The target is an HTH arsR-type domain-containing protein from Oscillospiraceae.

Target sequence: MANPAKDAAALCALLANENRMVILCHLMTGPMNVGQLHKRLKGITQSALSQHLTLLRANRIVECDKQGQSMVYKIVDQRAIRLIETVEEIFLLKAAAGMPPDGETNERK

Starting nanobody (VHH), numbered sequentially along the chain: EVQLVESGGGLVQPGGSLRLSCAASGFTVSSYAMAWFRQAPGKEREGVSGISSLYGSTYYADSVKGRFTISSDNAKNTVYLQMNSLRPEDTAVYYCARGYRSPDYWNRPSEMLYWGKGTLVTVSS

A model of the two together, with the target as the first chain:
Amino acid sequence: MANPAKDAAALCALLANENRMVILCHLMTGPMNVGQLHKRLKGITQSALSQHLTLLRANRIVECDKQGQSMVYKIVDQRAIRLIETVEEIFLLKAAAGMPPDGETNERK
Amino acid sequence: EVQLVESGGGLVQPGGSLRLSCAASGFTVSSYAMAWFRQAPGKEREGVSGISSLYGSTYYADSVKGRFTISSDNAKNTVYLQMNSLRPEDTAVYYCARGYRSPDYWNRPSEMLYWGKGTLVTVSS
């Protein structure tokens, strides 16, 4: 009980930040590098964005892999995925549905 | 809990047809890229077909174009793969997978977030 409650509180604490919530919502669309994420976040420096990504990676919410010359982040924690889906359902309600990521590096088929 | 349950596999003669189904629960199939993969014995898992209702697009591996058709019934939360003109090289375990919302990585196994358990398709005389 103590470990599950501590883990739950830690996960909730990671999501309790406006910028981290927005980062995770964008990563639900697909993997992105820092530049792609920075384009989608207003009022945040790339350095501050990198600090959020470092925190999320340290807690294994996201992972990054090298693709070509950039580090591409993707959400990997199934608990976080489920919580973000719920948040999107409750608060964002299809308003952003159908907005593809800026897909400048991806093939079509 | 997210679940993907494939069905419709079996033994069929060359030139025959099968329709695979992937019943999804715990999420809405029309909100995510959905894909079929297959893995033959001794080979790596490969993308067969993908669909995105959100982007209005379908995708096919070259080896199946013209023979296979992917579709979805969003009211039933189910994705289908109609396989016609089956050949022995189509023999494999077929997997349903859910990716991200964007279909850009429909054929990349490492980019799939959830997998079904698979259904066996055997094409032989």

All structures and outcomes described here are predictions from a structural model, plausible but untested by experiment.

## Design 1: R108K

Problem: What does R108K, an exchange of positive residues in the binder's CDR3 loop, do?

Solution: Predicted affinity increases, and this design becomes the parent sequence, on which the next swap is made. Neither Arg108 nor Lys108 keeps a steady contact with the target. Elsewhere, binder Tyr32 loses its hydrogen bond to target Glu85, and binder Tyr114 stops packing against target Gln78. These contacts do not explain the gain.

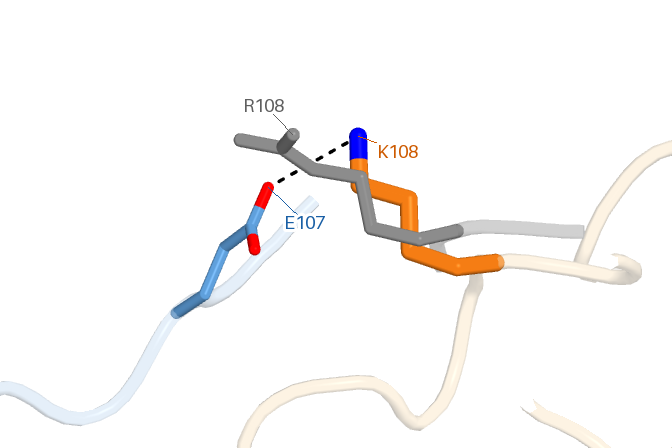
R108K near target Glu107, with the old side chain in gray, the new one in orange and the target in blue. In every panel, a dashed line is a polar contact in that particular model; the description keeps to bonds found in a majority of the models.

## Design 2: E111Y

Problem: E111Y trades an acid in CDR3 for an aromatic residue. How does binding respond?

Solution: Computed binding goes up, and the swap is kept. Binder Glu111 forms a salt bridge with target Lys74, whereas Tyr111 rests against target Pro31 and Lys74 and hydrogen-bonds to Gln67. A ring with a polar tip seems to suit this patch better than a charge pair alone.

Other changes may contribute. Binder Tyr32 regains its bond to Glu85, and binder Tyr100 leaves target Thr29 to lie against Ile75 and bond to its backbone. Binder Tyr114 loses contact with target Ile81.

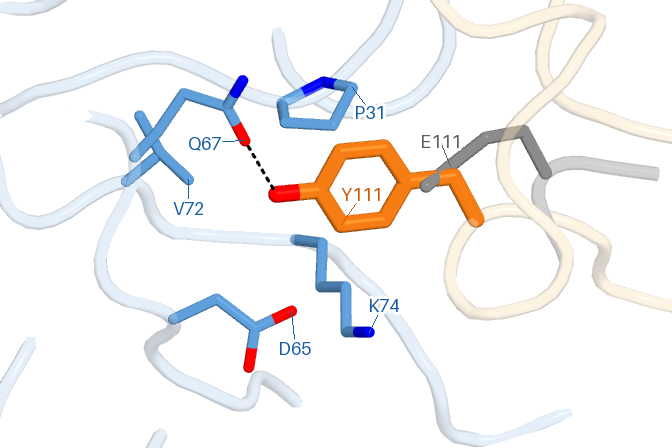
E111Y with target Pro31, Gln67 and Lys74.

## Design 3: Y111H

Problem: What happens when Y111H puts a different ring at the same position?

Solution: Predicted affinity is far lower, so Tyr111 stays. The model cannot place this binder reliably, leaving its contacts unknown. Histidine is smaller and more polar, and probably cannot both cover target Pro31 and Lys74 and reach Gln67.

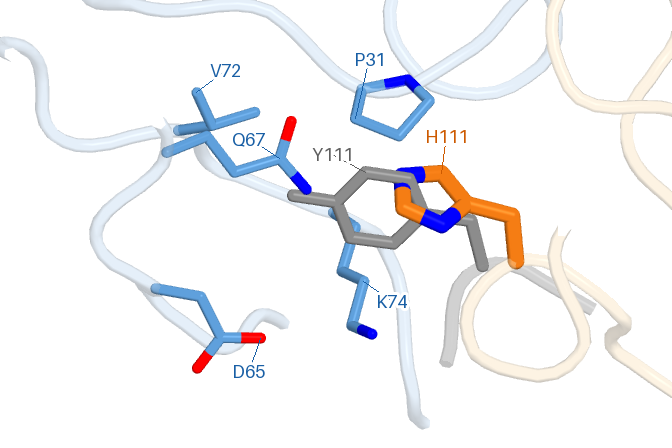
Y111H among target Pro31, Asp65, Gln67 and Lys74.

## Design 4: Y55L

Problem: Y55L replaces a CDR2 ring with a branched hydrocarbon. What is the effect?

Solution: The swap is expected to reduce affinity and is dropped. Binder Tyr55 leans on target Pro100, while leucine only grazes target Met99 and Pro100. Aromatic rings often stack well on proline, so losing that flat surface may explain the cost.

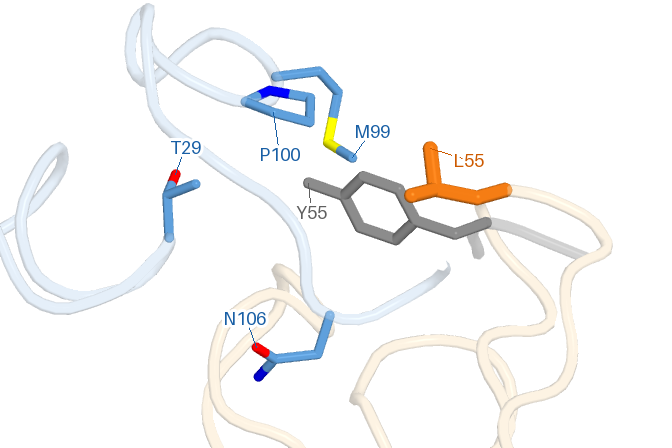
Y55L beside target Met99 and Pro100.

## Design 5: Y105L

Problem: How does a tyrosine-to-leucine swap in CDR3, Y105L, fare?

Solution: Computed binding goes down sharply, and the parent sequence stands. Binder Tyr105 lies against target Pro31 and Gln67; with leucine, no dependable binding arrangement emerges. Hydrophobicity alone appears insufficient without the reach and broad face of tyrosine.

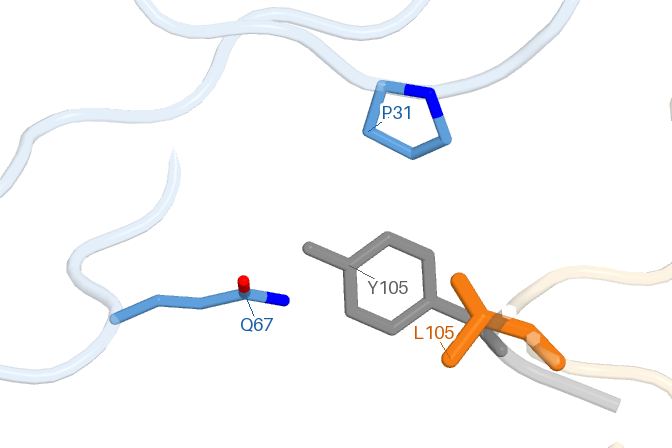
Y105L next to target Pro31 and Gln67.

## Design 6: R101P

Problem: What follows from introducing proline into CDR3 with R101P?

Solution: Predicted affinity decreases greatly, and the swap is discarded. Binder Arg101 packs against target Met28 and Thr29, pairs with both through backbone hydrogen bonds, and forms a salt bridge with Glu88. The variant has no trustworthy placement. Proline lacks both the charge and the backbone NH, and it restricts the loop's shape, so it could disrupt several interactions at once.

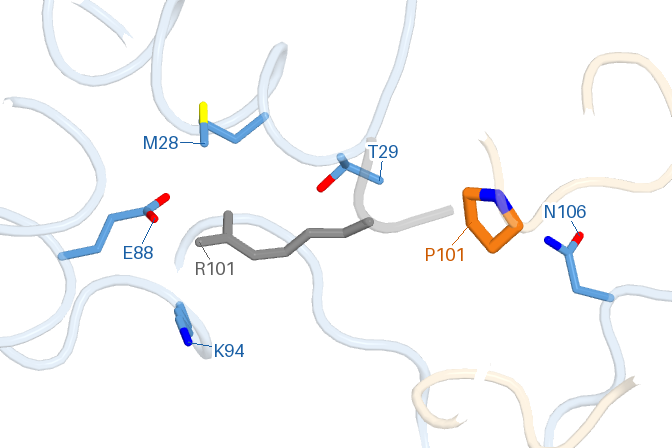
R101P laid onto the parent's pose, with target Met28, Thr29 and Glu88.

## Design 7: R101K

Problem: What follows from placing lysine there with R101K?

Solution: Predicted affinity is higher, and Lys101 joins the parent sequence. It retains the backbone bonds and packing with target Met28 and Thr29, along with the salt bridge to Glu88. Unlike arginine, it does not press against the positively charged target Lys94. Relief of that repulsion plausibly explains the gain, which comes even though binder Tyr55 loses its packing against target Pro100.

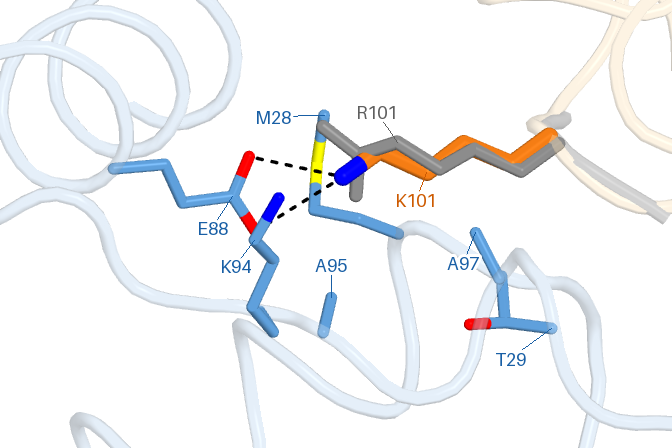
R101K with target Met28, Thr29, Glu88 and Lys94.

## Design 8: D104E

Problem: D104E lengthens a CDR3 acid by one carbon. How does binding respond?

Solution: Predicted affinity is about the same, and the parent sequence is retained. Binder Asp104 makes a salt bridge with the target's Arg108, whereas glutamate merely brushes target Pro100. That bridge, near the end of the target chain, apparently contributes little.

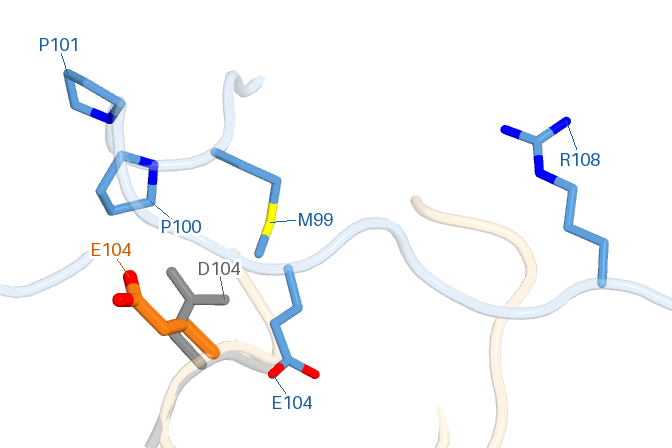
D104E near target Pro100 and Arg108.

## Design 9: P103I

Problem: What is the effect of P103I, which replaces a CDR3 proline with isoleucine?

Solution: Computed binding goes down, so Pro103 remains. Neither residue touches the target consistently, and binder Tyr55 even recovers its packing against target Pro100. The contacts leave the loss unexplained, though proline may help hold the loop in shape.

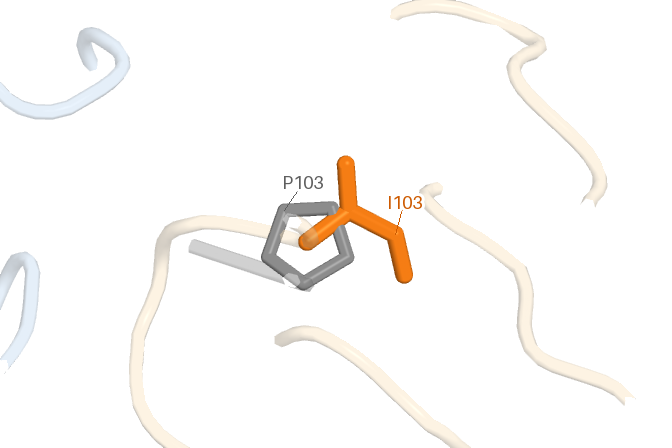
P103I, with no target residue close enough to draw.

## Design 10: Y100F

Problem: Y100F removes a hydroxyl from a CDR3 ring. What happens?

Solution: Predicted affinity is much lower, and the swap is not kept. Binder Tyr100 sits against target Met28, Gly30, Pro31 and Ile75 and hydrogen-bonds to the Ile75 backbone. Phenylalanine touches Thr29, Gly30 and Pro31, but loses the bond and the packing with Met28 and Ile75. The hydroxyl likely anchors the ring in place.

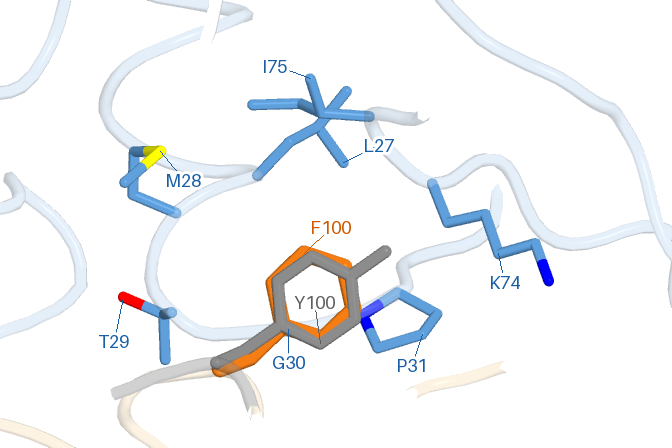
Y100F with target Met28, Thr29, Gly30, Pro31 and Ile75.

## Design 11: Y105D

Problem: How does the binder fare with an acid in CDR3 from Y105D?

Solution: This swap is expected to reduce affinity greatly and is set aside. The model finds no convincing complex. Short, charged aspartate is probably a poor substitute for the ring lying on target Pro31 and Gln67. Together with the leucine result, this suggests that the site prefers a large aromatic surface.

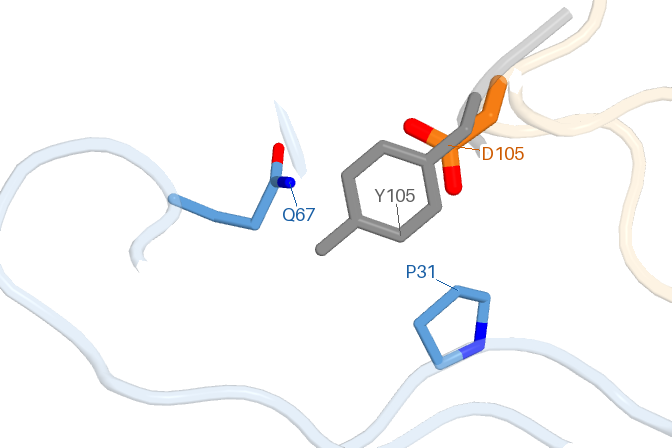
Y105D beside target Pro31 and Gln67.

## Design 12: Y100E

Problem: What does Y100E, exchanging a CDR3 tyrosine for glutamate, do?

Solution: Predicted affinity decreases steeply, leaving the parent sequence unchanged. How the variant would dock is uncertain. Glutamate has no ring to lay against target Met28, Gly30 and Pro31, and its charged carboxylate cannot donate a hydrogen bond to the Ile75 backbone. Both losses probably matter.

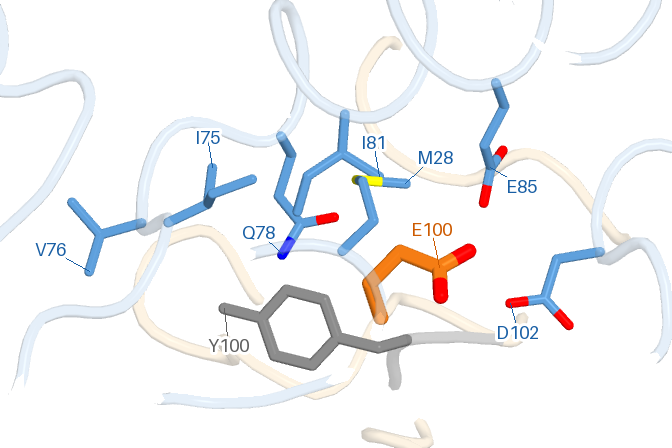
Y100E with target Met28, Ile75, Ile81 and Glu85.

## Design 13: Y114W

Problem: Y114W enlarges an aromatic residue at the end of CDR3. What is the result?

Solution: The swap is expected to enhance affinity and is carried forward. In the parent sequence, binder Tyr114 packs only against target Gln78. Trp114 keeps that contact and extends to Ile81 and Arg82. Its double ring presumably buries more of this helical surface, where isoleucine and the hydrocarbon stem of arginine offer nonpolar contact.

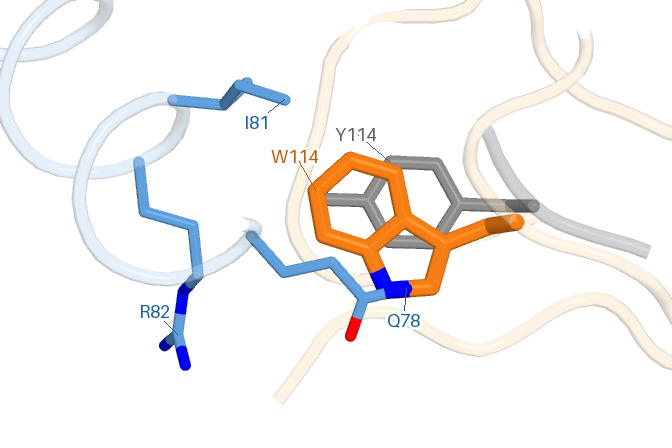
Y114W alongside target Gln78, Ile81 and Arg82.

## Design 14: Y111K

Problem: What happens when Y111K adds a positive charge to CDR3?

Solution: Computed binding goes far down, so tyrosine is retained. In the current parent sequence, binder Tyr111 covers target Pro31 and Lys74 and hydrogen-bonds to both Asp65 and Gln67. The lysine variant cannot be positioned with confidence. Although it could in principle pair with Asp65, it gives up the ring and may be repelled by Lys74.

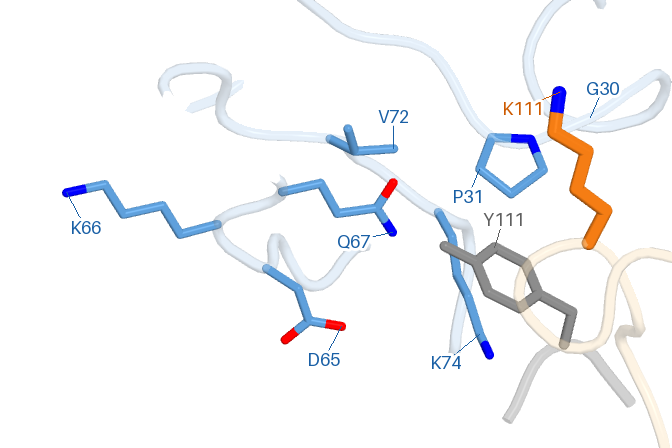
Y111K with target Pro31, Asp65, Gln67 and Lys74.

## Design 15: Y111I

Problem: Y111I makes that position purely hydrophobic. How does binding respond?

Solution: Predicted affinity is far lower, and the swap is dropped. No reliable structure shows where isoleucine would sit. Its side chain cannot hydrogen-bond to target Asp65 or Gln67, nor pair with Lys74 as the original glutamate does, so it likely leaves this polar patch poorly matched.

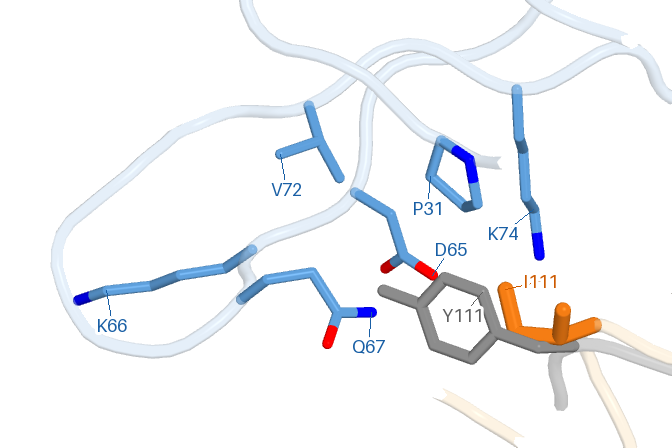
Y111I among target Pro31, Asp65, Gln67, Val72 and Lys74.

## Design 16: L54G

Problem: What is the effect of removing a CDR2 side chain with L54G?

Solution: Predicted affinity decreases sharply, and Leu54 stays. The leucine only skims target Gly98, and glycine makes no lasting contact, yet the binder shifts on the target. So slight a contact does not account for so large a loss. Glycine's flexibility may unsettle the loop.

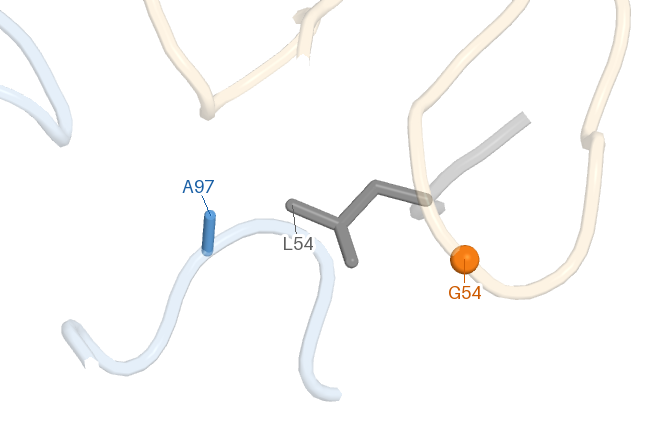
L54G near target Ala97.

## Design 17: Y100F

Problem: What does Y100F do now that the binder carries Trp114?

Solution: Once again computed binding goes down steeply, and Tyr100 is kept. Phenylalanine holds on to target Gly30 and Pro31 but loses Met28, Ile75 and the hydrogen bond to the Ile75 backbone. The same result in a second background strengthens the case for the hydroxyl as an anchor.

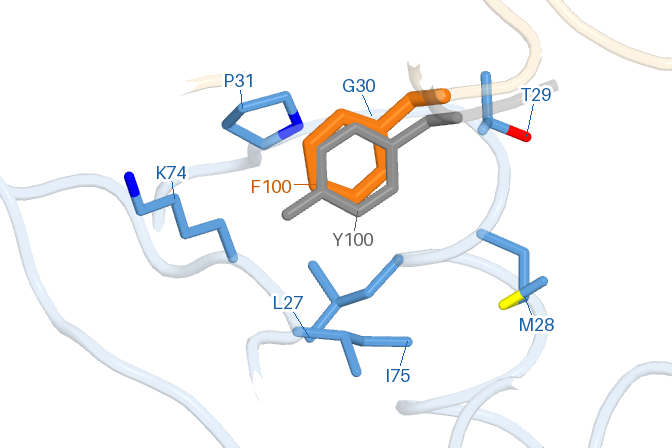
Y100F beside target Met28, Gly30, Pro31 and Ile75.

## Design 18: K101F

Problem: K101F exchanges a charged CDR3 residue for an aromatic one. What happens?

Solution: The swap is expected to reduce affinity greatly and is not adopted. Binder Lys101 bonds to the backbone of target Met28, packs against Met28 and Thr29, and pairs with Glu88. The variant's binding mode is unresolved. Phenylalanine, unlike proline, retains a backbone NH, so the loss with both points toward a need for a flexible, positive side chain.

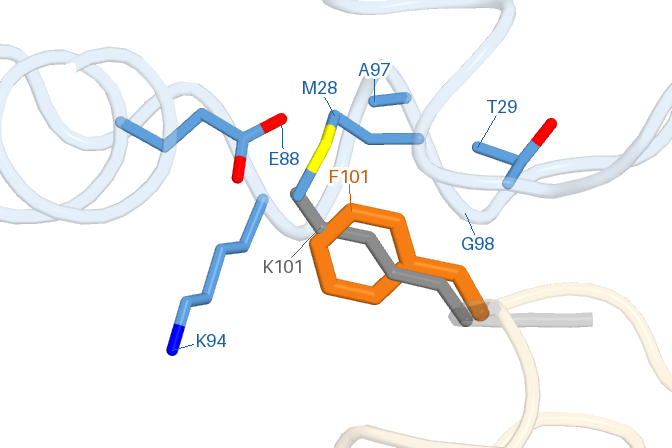
K101F with target Met28, Thr29, Glu88 and Lys94.

## Design 19: Y111R

Problem: How does the binder fare with arginine in CDR3 from Y111R?

Solution: Predicted affinity is much lower, and the parent sequence stands. The model gives no firm placement. Arginine can donate hydrogen bonds, but apparently cannot replace tyrosine's fit against target Pro31, Asp65, Gln67 and Lys74. As with lysine, repulsion from Lys74 may contribute.

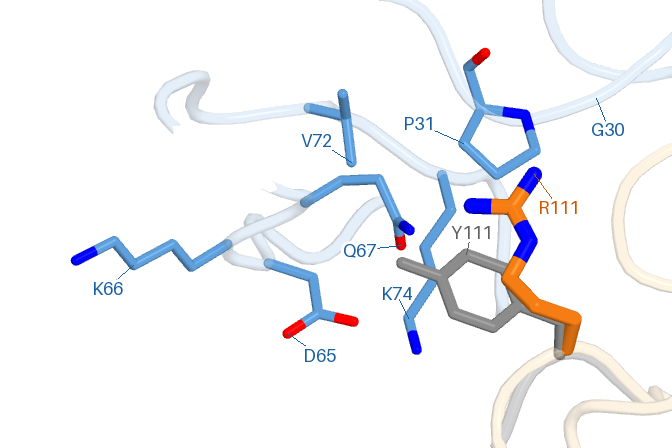
Y111R laid onto the parent's pose, with target Pro31, Asp65, Gln67 and Lys74.

## The resulting binder

The best design is R101K+R108K+E111Y+Y114W. Its predicted affinity is far higher than that of the starting nanobody, and its interface is modelled with confidence.

Final sequence: EVQLVESGGGLVQPGGSLRLSCAASGFTVSSYAMAWFRQAPGKEREGVSGISSLYGSTYYADSVKGRFTISSDNAKNTVYLQMNSLRPEDTAVYYCARGYKSPDYWNKPSYMLWWGKGTLVTVSS

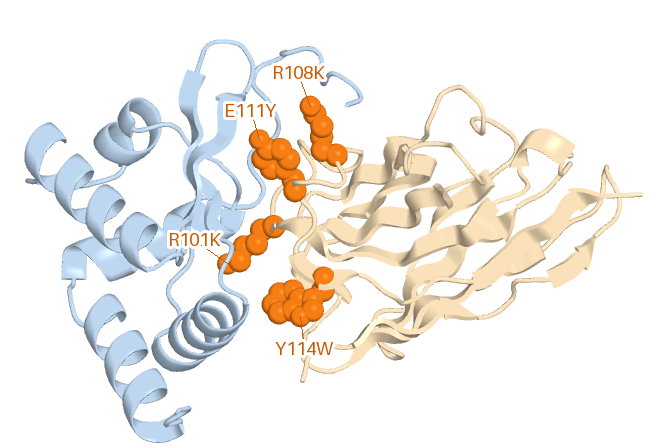
The final complex, with the target in pale blue, the binder in pale orange and the side chains that differ from the start as orange spheres.

The predictions favor an interface carried mainly by CDR3, with tyrosines gathered around target Pro31. Binder Tyr100 appears to need its hydroxyl for the Ile75 backbone, Tyr105 its broad ring for Pro31 and Gln67, and Tyr111 both features, to cover Lys74 and bond to Asp65 and Gln67. Binder position 101 favors a positive side chain facing target Glu88, with lysine ahead of arginine. Position 114 favors tryptophan spread over target Gln78, Ile81 and Arg82.

Other modelled contacts are untested by swaps: binder Tyr32 and Arg98 engage target Glu85, while binder Ser102, Ser110 and Leu113 make backbone hydrogen bonds to target Thr29, Lys74 and Gln78, respectively.

The predictions argue against replacing the tyrosines at binder positions 100, 105 and 111, especially by non-aromatic residues, though even phenylalanine at 100 and histidine at 111 fare badly. They also disfavor removing the charge at 101. Finally, they favor keeping binder Leu54, Tyr55, Pro103 and Lys108, even though these residues make little or no contact in the final complex.